The part of the target this binder covers is a mixed surface: greasy side chains on neighboring strands, bordered by charged residues and by loops with small polar ones. The target is a fungal Sm domain-containing protein, from a family best known for forming rings that hold RNA. The binder is a small protein of 86 residues that lays several of its own strands against this surface. All the structures and effects below were computed by a structure prediction model judging the interface; none has been confirmed by experiment.

Target sequence: MSEFIGSRISLISKSDIRYVGTLVEINSEASTVSLDNVRSFGTEGRKGGKDEYPPSDVVYEQIVFRGSDVKDLRIEEPVKEKAQPAMPQDPAIIGVSL

Starting binder sequence: SMRPFAQKVDGQSLLVMLDEDEDPERSSARVIYRDSNGRFQRRYAYRKGKSLYIYVNGSYEYNEDEDGLYRIYLDDDDNIVIERVR

The two are predicted to dock like this:
Amino acid sequence: MSEFIGSRISLISKSDIRYVGTLVEINSEASTVSLDNVRSFGTEGRKGGKDEYPPSDVVYEQIVFRGSDVKDLRIEEPVKEKAQPAMPQDPAIIGVSL
Amino acid sequence: SMRPFAQKVDGQSLLVMLDEDEDPERSSARVIYRDSNGRFQRRYAYRKGKSLYIYVNGSYEYNEDEDGLYRIYLDDDDNIVIERVR
């Protein structure tokens, strides 16, 4: 298994749309990159405020990208995140440790 | 068009994104590698003649004798080849 498989990939298409997903396949013969659990983050200002696409909450199970349609590909470092539940508004709560 | 290829060469994992051109002397490549500190680096290979080269530093301070230099080219079967040359 390639050391890169399973990495979080940020990919910018020729439409200037950024997609983020998990790398599951690199196929050099077919010139494709396959991502799982993909979200679109839209164009994020790359079009200079004209014909911009907004981010989407849709999660695609898998997208196969042709290499000819990819402008840029980056591997993102793991996000230092904690999945913290939203704190309820409860007056009985005196303190929360985060 | 961009053609991806991932390979481990002499202990160094490289992900090559080769932007092929009709003229092979105009092709370019971006390379992602994990440095010895565990961070992903992304650099453009530089062209020398008909080949592309990428200089990869390890976790040490720069050392001409210990840092890797890799050559990226297409073989006779149009396969991407990565080899360590220094």
């Amino acid at each position: 298994m390639s050391e890169f498989i399973g990495s979080r990939i940020s990919l910018i298409s020729k439409s200037d749309i950024r997609y983020v997903g998990t790398l599951v396949e690199i196929n050099s013969e077919a010139s494709t990159v396959s991502l799982d659990n993909v979200r679109s983050f839209g164009t994020e200002g790359r079009k200079g405020g004209k014909d911009e696409y907004p981010p989407s909450d849709v999660v695609y199970e898998q997208i196969v990208f042709r290499g000819s349609d990819v402008k840029d590909l980056r591997i993102e470092e793991p996000v230092k995140e904690k999945a913290q539940p939203a704190m309820p508004q409860d007056p009985a709560i005196i303190g929360v440790s985060l | 068009s961009m053609r991806p290829f991932a390979q481990k060469v002499d202990g160094q994992s490289l992900l090559v994104m080769l932007d092929e051109d009709e003229d092979p002397e105009r092709s370019s490549a971006r390379v992602i590698y994990r440095d010895s500190n565990g961070r992903f680096q992304r650099r453009y290979a530089y062209r020398k003649g008909k080949s592309l080269y990428i200089y990869v530093n390890g976790s040490y301070e720069y050392n001409e004798d210990e840092d890797g230099l890799y050559r990226i080219y297409l073989d006779d079967d149009d396969n991407i080849v990565i080899e360590r040359v220094r």

On the target, Phe4, Ile26, Val33, Val70, Leu73 and Ile75 supplied most of the nonpolar surface, while Glu3, Asp72 and Arg74 brought charge. In the starting model, the binder's first strand ran past target residues Ser28, Ser31 and Val33. Its second strand placed Ser13 and Leu15 near the target's Phe4, and Met17 near Leu73. Its third and fourth strands contributed Arg30, Ile32, Arg34, Phe40 and Arg42, which mixed salt bridges with nonpolar contact. Each variant below was compared with the template, meaning the best design up to that point.

The first variant carried Ser13→Asp, on the binder's second strand. For the binder carrying this substitution, the association with the target was predicted to be favored over the template. Ser13 had hydrogen-bonded to the target's Glu3 and rested against Glu3 and Phe4. Asp13 kept that contact, and its side chain hydrogen-bonded to the backbone of Glu3. It also sat near the like charge of Glu3, so the gain probably came from the backbone hydrogen bond outweighing some repulsion. Asp13 was carried forward.

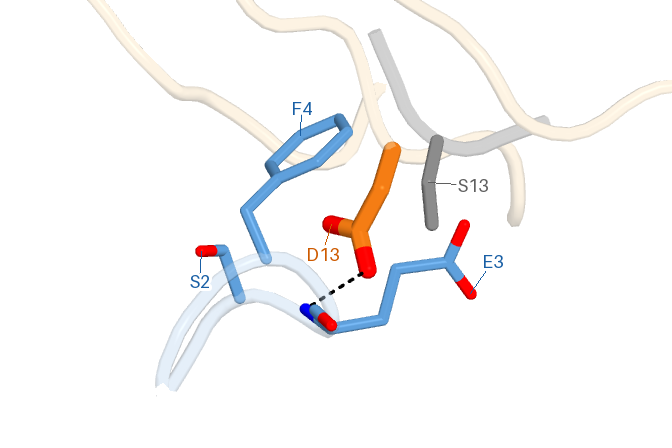
Close-up of binder Ser13→Asp near target Ser2, Glu3 and Phe4, with the old side chain in gray, the new one in orange and the target's residues in blue. The close-ups each come from a single predicted structure, whose polar contacts are dashed; only those that persist from model to model count as bonds in the text.

The next variant combined Ala6→Gly/Asp13→Asn/Tyr33→Gln/Phe40→Gln. It looked like a much worse binder than the template in the predictions, and the model could not place it reliably against the target. In the template, Asp13 held the backbone of Glu3 and Phe40 lay against Phe4 and Ile75, while Ala6 and Tyr33 made only marginal contact. Replacing two aromatic residues with polar glutamines may have cost nonpolar contact, but the four changes came together and cannot be ranked. The template stayed as it was.

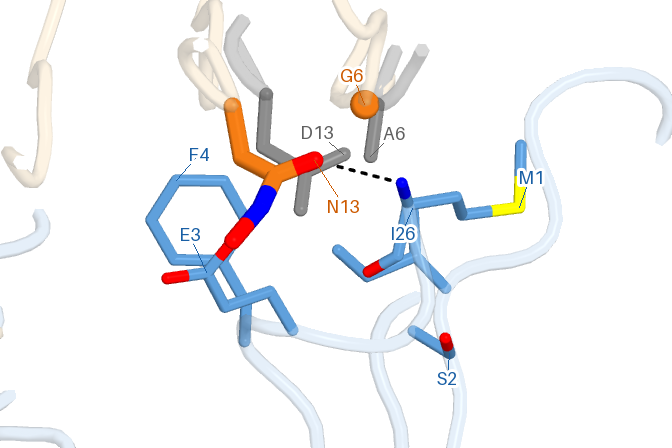
Close-up of binder Asp13→Asn and Ala6→Gly near target Met1, Ser2, Glu3, Phe4 and Ile26.

Pro4→Ile changed the first strand, opposite the target's Ser28 to Val33 stretch. Against the target, it was predicted to make for a better binder. Pro4 had touched Ile26, Ser31 and Val33, with its backbone hydrogen-bonded to Ser28. Ile4 instead bonded through its backbone to Ser31 and lay against Val33, Gly67 and Val70. Neighboring Ala6 gained contact with Ile26 and took up a backbone hydrogen bond to Ser28, though Met2 lost its contact with Val70. An aliphatic side chain plausibly suited the nonpolar surface of the two valines. Ile4 joined Asp13 in the template.

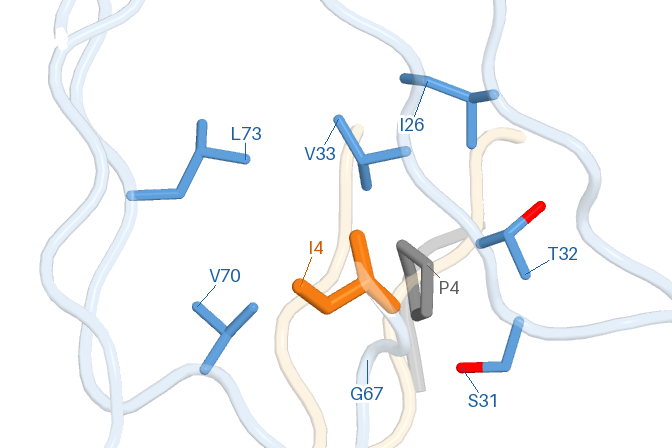
Close-up of binder Pro4→Ile near target Ile26, Ser31, Thr32, Val33, Gly67, Val70 and Leu73.

Ser1→Leu/Leu14→Phe/Leu15→Phe/Arg34→Gln came as a group. For the binder carrying these substitutions, the association with the target was predicted to be strongly disfavored relative to the template, with no dependable placement. Before the change, Leu15 filled space beside Phe4 and Ile26, and Arg34 formed a salt bridge with Glu3; Ser1 and Leu14 touched the target only lightly. Gln34 could not have kept that salt bridge, because it carries no charge, and Phe15 was bulkier than leucine. Either could have contributed, but nothing here separates them. The template did not change.

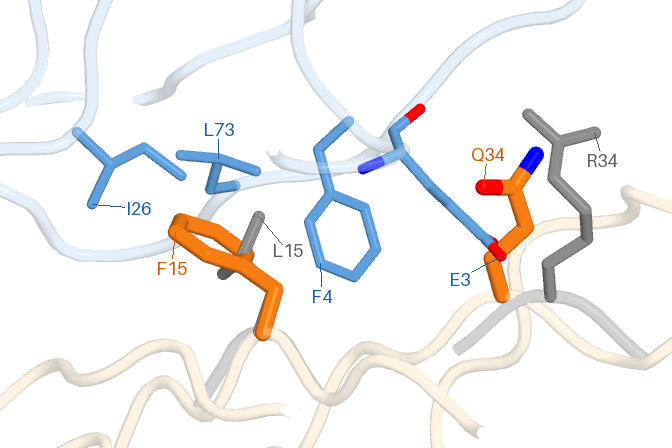
Close-up of binder Leu15→Phe and Arg34→Gln, with the variant laid onto the earlier design's pose, near target Glu3, Phe4, Ile26 and Leu73.

Met2→Leu/Ala6→Asn/Met17→Leu/Leu52→Phe reached across three strands. This variant looked like a better binder than the template in the predictions. Leu2 kept the backbone-to-backbone hydrogen bond with Ser68 and exchanged contact with Gly67 for contact with Val70. Asn6 stayed against Phe4 and Ile26, kept its backbone bond to Ser28, and added a hydrogen bond to Ser2. Leu17 covered Leu73 as Met17 had, while residue 52 had no lasting contact in either form. The new polar contact at Ser2 may have helped, but the credit belongs to the group. All four substitutions were carried forward.

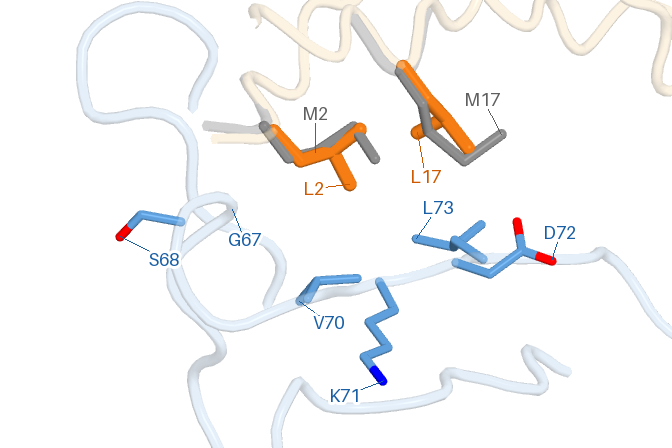
Close-up of binder Met2→Leu and Met17→Leu near target Gly67, Ser68, Val70, Lys71, Asp72 and Leu73.

Asp13→Tyr returned to the second strand, beside the target's Glu3. Against the target, it was predicted to make for a much worse binder. Tyr13 touched more of the target than Asp13 had, reaching Met1 and Ser2 as well as Glu3 and Phe4. Its side chain hydrogen-bonded to the backbone of Met1, however, and the bond to the backbone of Glu3 was gone. The loss of that bond is a likely part of the cost, and the added contact evidently did not make up for it. Asp13 remained in the template.

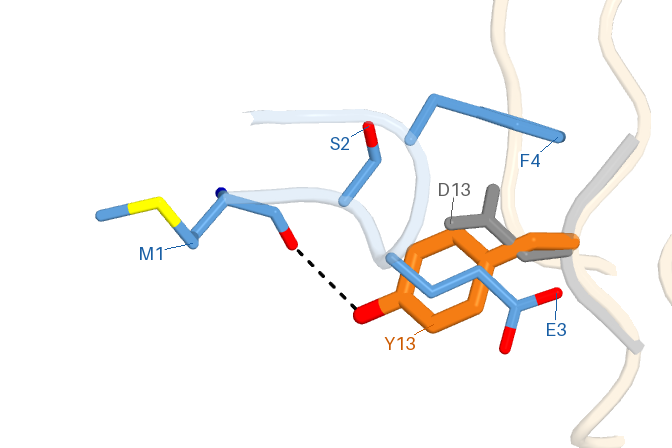
Close-up of binder Asp13→Tyr near target Met1, Ser2, Glu3 and Phe4.

Ile4→Tyr placed an aromatic ring on the first strand. For the binder carrying it, the association with the target was predicted to be far less favorable than for the template. The backbone bond to Ser31 survived, and Tyr4 touched Ser31, Thr32, Val33, Gly67 and Leu73, more residues than Ile4 had reached. Around it, Leu2 moved its backbone bond from Ser68 to Gly67, and Ile32 lost contact with Leu73. The larger side chain probably disturbed its neighbors. Ile4 was retained.

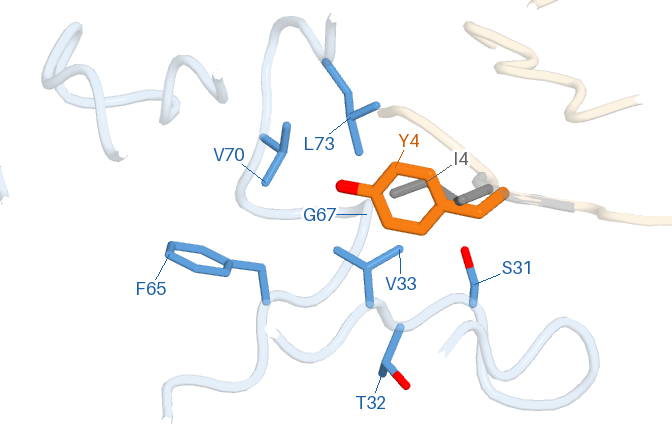
Close-up of binder Ile4→Tyr near target Ser31, Thr32, Val33, Phe65, Gly67, Val70 and Leu73.

Asp13→Asn, now made alone, removed a charge while keeping nearly the same size. The variant looked like a worse binder than the template in the predictions. Asn13 still lay against Glu3 and Phe4, and it escaped the like charge of Glu3, but it no longer hydrogen-bonded to that residue's backbone. The lost bond is the likeliest reason, which suggests that relieving the repulsion was worth less than keeping it. The template still carried Asp13.

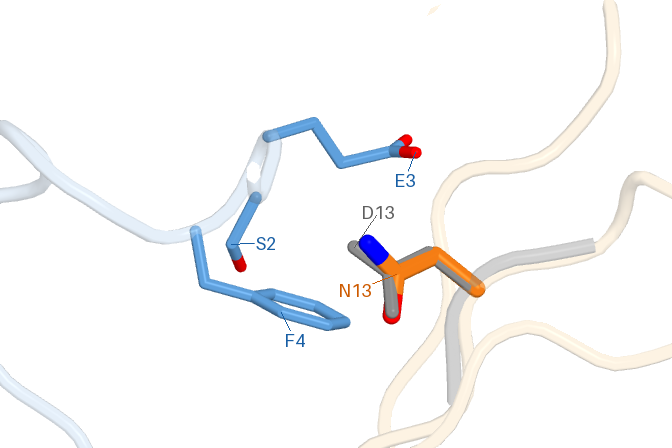
Close-up of binder Asp13→Asn near target Ser2, Glu3 and Phe4.

Phe40→His altered the fourth strand, where the binder met Phe4 and Ile75. Against the target, it was predicted to make for an essentially unchanged binder. His40 held both nonpolar contacts and added Glu77, with hydrogen bonds from its side chain and its backbone. In exchange, Asn6 lost its contact with Phe4. Histidine is also aromatic, which may be why it could stand in for phenylalanine, with the new polar contacts offset elsewhere. With no advantage predicted, Phe40 stayed.

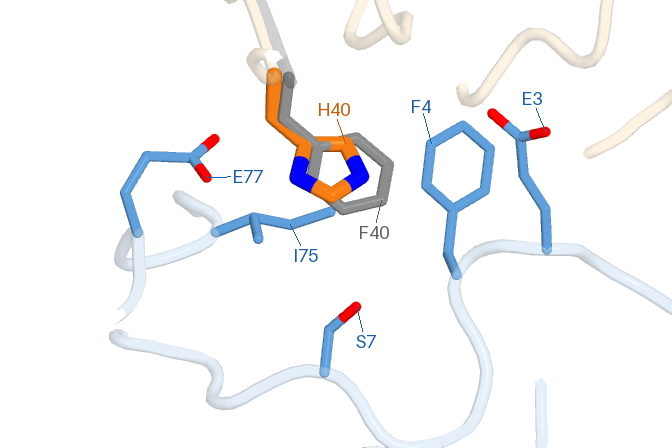
Close-up of binder Phe40→His near target Glu3, Phe4, Ser7, Ile75 and Glu77.

Ile4→Leu exchanged one aliphatic side chain for another of the same size. For the binder carrying it, the association with the target was predicted to be disfavored relative to the template. Leu4 kept every contact listed for Ile4: the backbone bond to Ser31 and the nonpolar contact with Val33 and Gly67. The contacts therefore do not explain the drop. A difference in side-chain shape is possible, but unproven. Ile4 was kept.

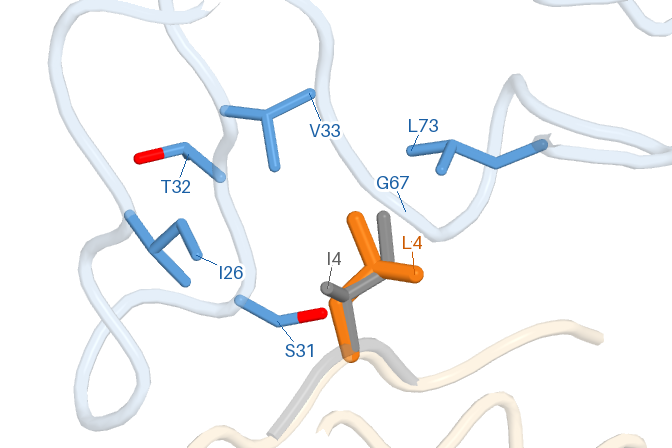
Close-up of binder Ile4→Leu near target Ile26, Ser31, Thr32, Val33, Gly67 and Leu73.

Leu15→Gln tested the middle of the second strand by itself. The variant looked like a far worse binder than the template in the predictions, and the model lost confidence in how the two proteins met. Leu15 had nestled against Phe4 and Ile26, both nonpolar. A polar glutamine was probably a poor replacement there, and this time no other substitution shared the blame. Leu15 remained in the template.

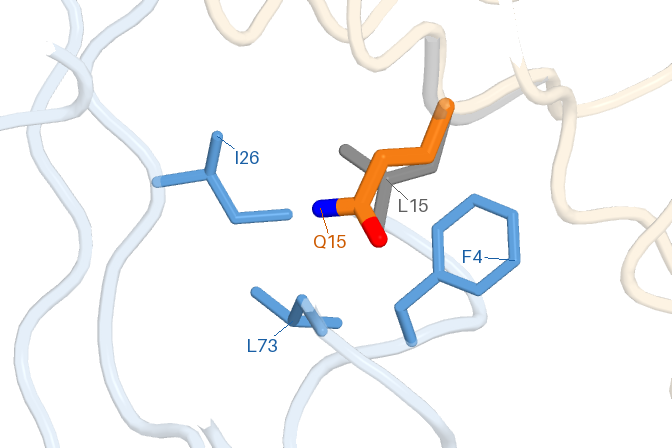
Close-up of binder Leu15→Gln, with the variant laid onto the earlier design's pose, near target Phe4, Ile26 and Leu73.

Asp13→Arg reversed the charge facing the target's Glu3. Against the target, it was predicted to make for a much worse binder. Opposite charges might have been expected to attract, yet Arg13 only lay against Glu3 and Phe4, with no salt bridge and no hydrogen bond to Glu3's backbone. Meanwhile Arg34 lost its salt bridge with Glu3, Phe5 lost Ser28, and Ile32 lost Phe4. A second arginine near Glu3 may have disrupted the first. The template held on to Asp13.

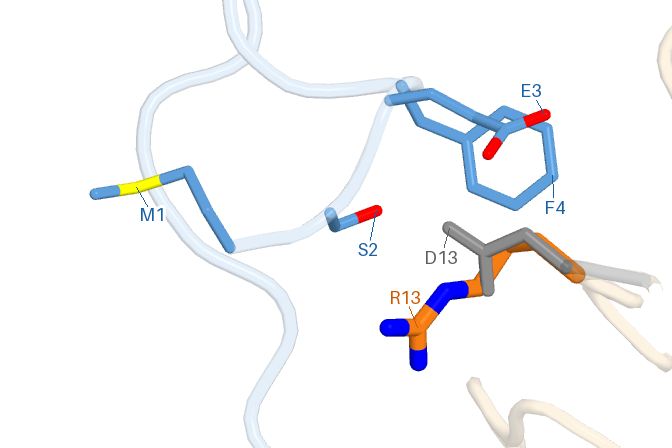
Close-up of binder Asp13→Arg near target Met1, Ser2, Glu3 and Phe4.

Arg42→Leu removed a charge from the fourth strand. For the binder carrying it, the association with the target was predicted to be disfavored relative to the template. Arg42 had formed a salt bridge with Asp72, hydrogen-bonded to the backbone of Leu73 and lain along Arg74, despite the like charge there. Leu42 only grazed Leu73 and Arg74, and Ile32 lost its contact with Leu73. An uncharged side chain could not replace the salt bridge, a likely source of the loss. Arg42 stayed.

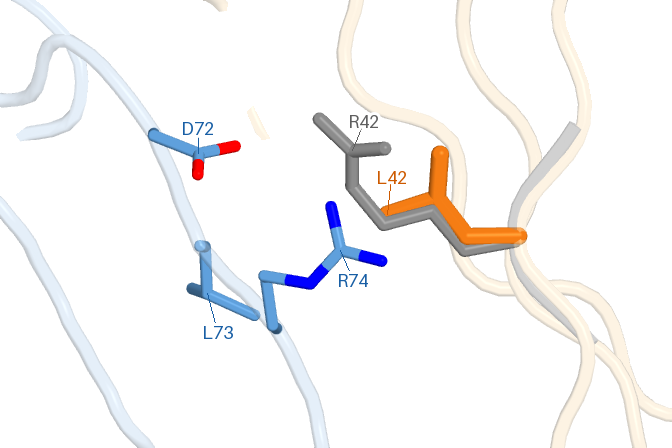
Close-up of binder Arg42→Leu near target Asp72, Leu73 and Arg74.

Leu2→Met/Asn6→Ala/Asp13→Ser/Arg42→Ser restored three starting residues and changed a fourth. This variant looked like a worse binder than the template in the predictions. Met2 kept its backbone bond to Ser68 but lost Val70. Ala6 lost Ser2 and Phe4, and Ser13 hydrogen-bonded to Glu3 without holding its backbone. Ser42 made no lasting contact, so the salt bridge with Asp72 vanished. Losing that charge pair probably hurt, but the shares of the four cannot be told apart. None was adopted.

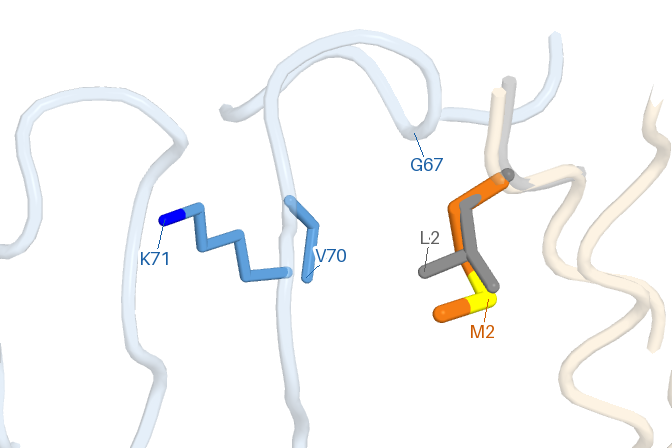
Close-up of binder Leu2→Met near target Gly67, Val70 and Lys71.

Lys8→Leu swapped a charged side chain for a nonpolar one near the end of the first strand. Against the target, it was predicted to make for an unchanged binder. Neither Lys8 nor Leu8 held a lasting contact with the target, which fits the flat result. Lys8 was left in place.

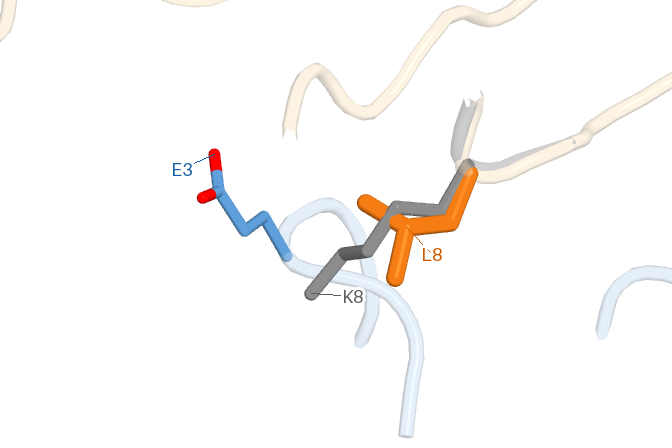
Close-up of binder Lys8→Leu near target Glu3.

Lys8→Arg/Leu17→Glu/Ile32→Val/Arg34→Lys touched three strands. For the binder carrying these substitutions, the association with the target was predicted to be strongly disfavored relative to the template, and the binder shifted on the surface. Arg8 gained a salt bridge with Glu3, but Lys34 lost the one Arg34 had made. Val32 kept Phe4 while giving up Leu73 and Ile75. Glu17 left Leu73 and came near the like charge of Asp72, a plausible source of repulsion, though the group hides each share. The template was unaltered.

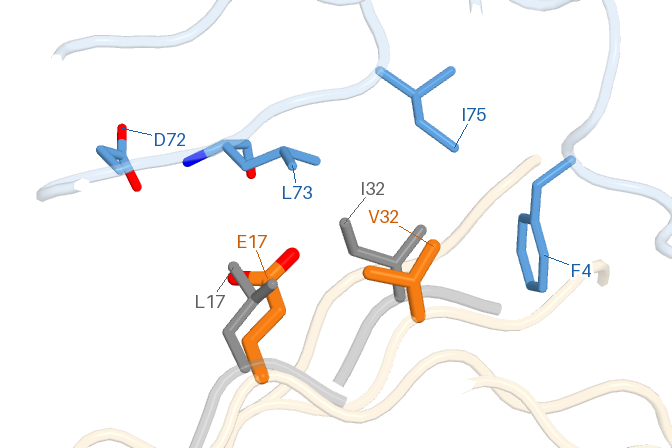
Close-up of binder Ile32→Val and Leu17→Glu near target Phe4, Asp72, Leu73 and Ile75.

Arg30→Phe replaced a charged residue on the third strand with an aromatic one. The variant looked like a worse binder than the template in the predictions. Arg30 had formed a salt bridge with Asp72 and a side-chain hydrogen bond to the backbone of Lys71; Phe30 made no lasting contact. Leu2 gained a backbone bond with Gly67, but Ile32 lost Leu73. Phenylalanine has no charge to offer Asp72, which probably accounts for part of the loss. Arg30 was kept.

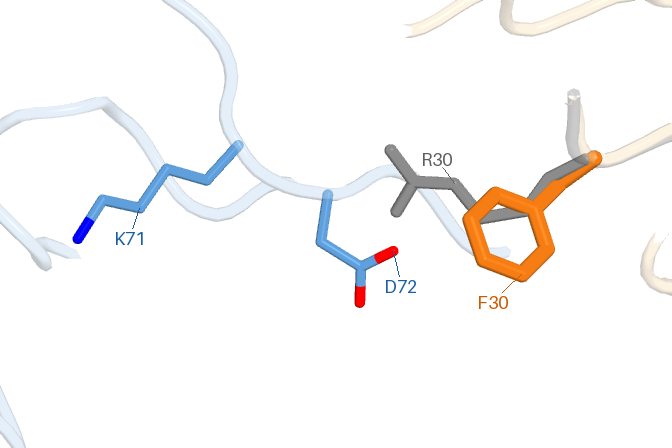
Close-up of binder Arg30→Phe near target Lys71 and Asp72.

Phe5→Leu/Leu15→Tyr/Leu17→Ala/Phe40→Met changed four nonpolar contact positions together. Against the target, the group was predicted to make for a much worse binder, with no trustworthy arrangement of the two proteins. In the template, Phe5 touched Ser28, Leu15 met Phe4 and Ile26, Leu17 covered Leu73, and Phe40 lay against Phe4 and Ile75. Changing the size of so many side chains at once may have spoiled their fit, but no single one can be blamed. The template again stood.

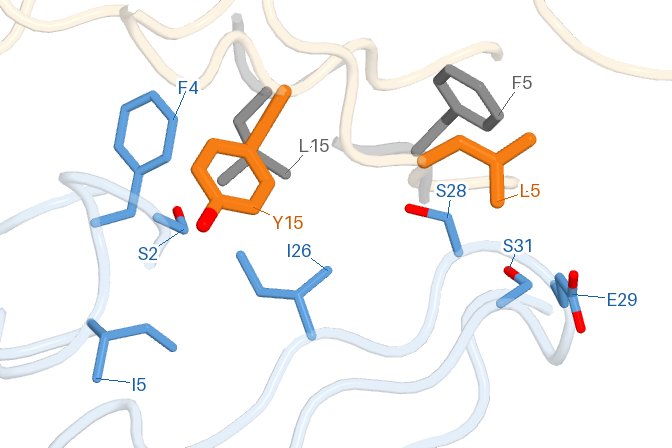
Close-up of binder Leu15→Tyr and Phe5→Leu, with the variant laid onto the earlier design's pose, near target Ser2, Phe4, Ile5, Ile26, Ser28, Glu29 and Ser31.

The best design overall was therefore the template carrying Met2→Leu/Pro4→Ile/Ala6→Asn/Ser13→Asp/Met17→Leu/Leu52→Phe. It was predicted to bind far better than the starting design, with a confidently modeled interface.

Final binder sequence: SLRIFNQKVDGQDLLVLLDEDEDPERSSARVIYRDSNGRFQRRYAYRKGKSFYIYVNGSYEYNEDEDGLYRIYLDDDDNIVIERVR

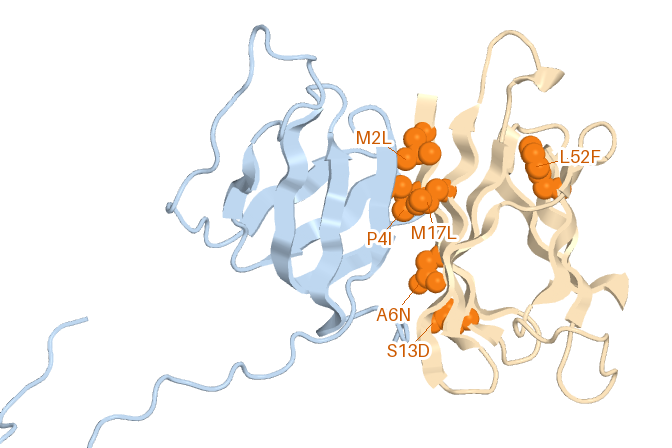
The whole final complex, with the target in pale blue, the binder in pale orange, and the side chains that differ from the start as orange spheres.

Taken together, the predictions favored a binder that matched this target's mixture of nonpolar and charged surface. At position 13, they favored a compact aspartate that hydrogen-bonded to the backbone of Glu3; asparagine, tyrosine and arginine all lost that bond and all fared worse. At position 4, they favored isoleucine over proline, leucine and tyrosine, so extra contact alone was a poor guide. Position 15, facing Phe4 and Ile26, called for a nonpolar side chain: glutamine failed there alone, while phenylalanine and tyrosine failed only within groups.

Arginines at 30 and 42 both paired with Asp72, and replacing either with a nonpolar residue was predicted to weaken binding. Arg34 paired with Glu3 and looks worth keeping, though it was only ever changed in company. Position 40 accepted phenylalanine or histidine about equally. Leucines at 2 and 17 and asparagine at 6 arrived in a favorable group, so their individual worth remains open, as does the role of Phe52, which lay away from the target. What the predictions advise avoiding is a polar residue against Phe4 and Ile26, the loss of positive charge beside Asp72, and a bulky or positively charged side chain at position 13 beside Glu3.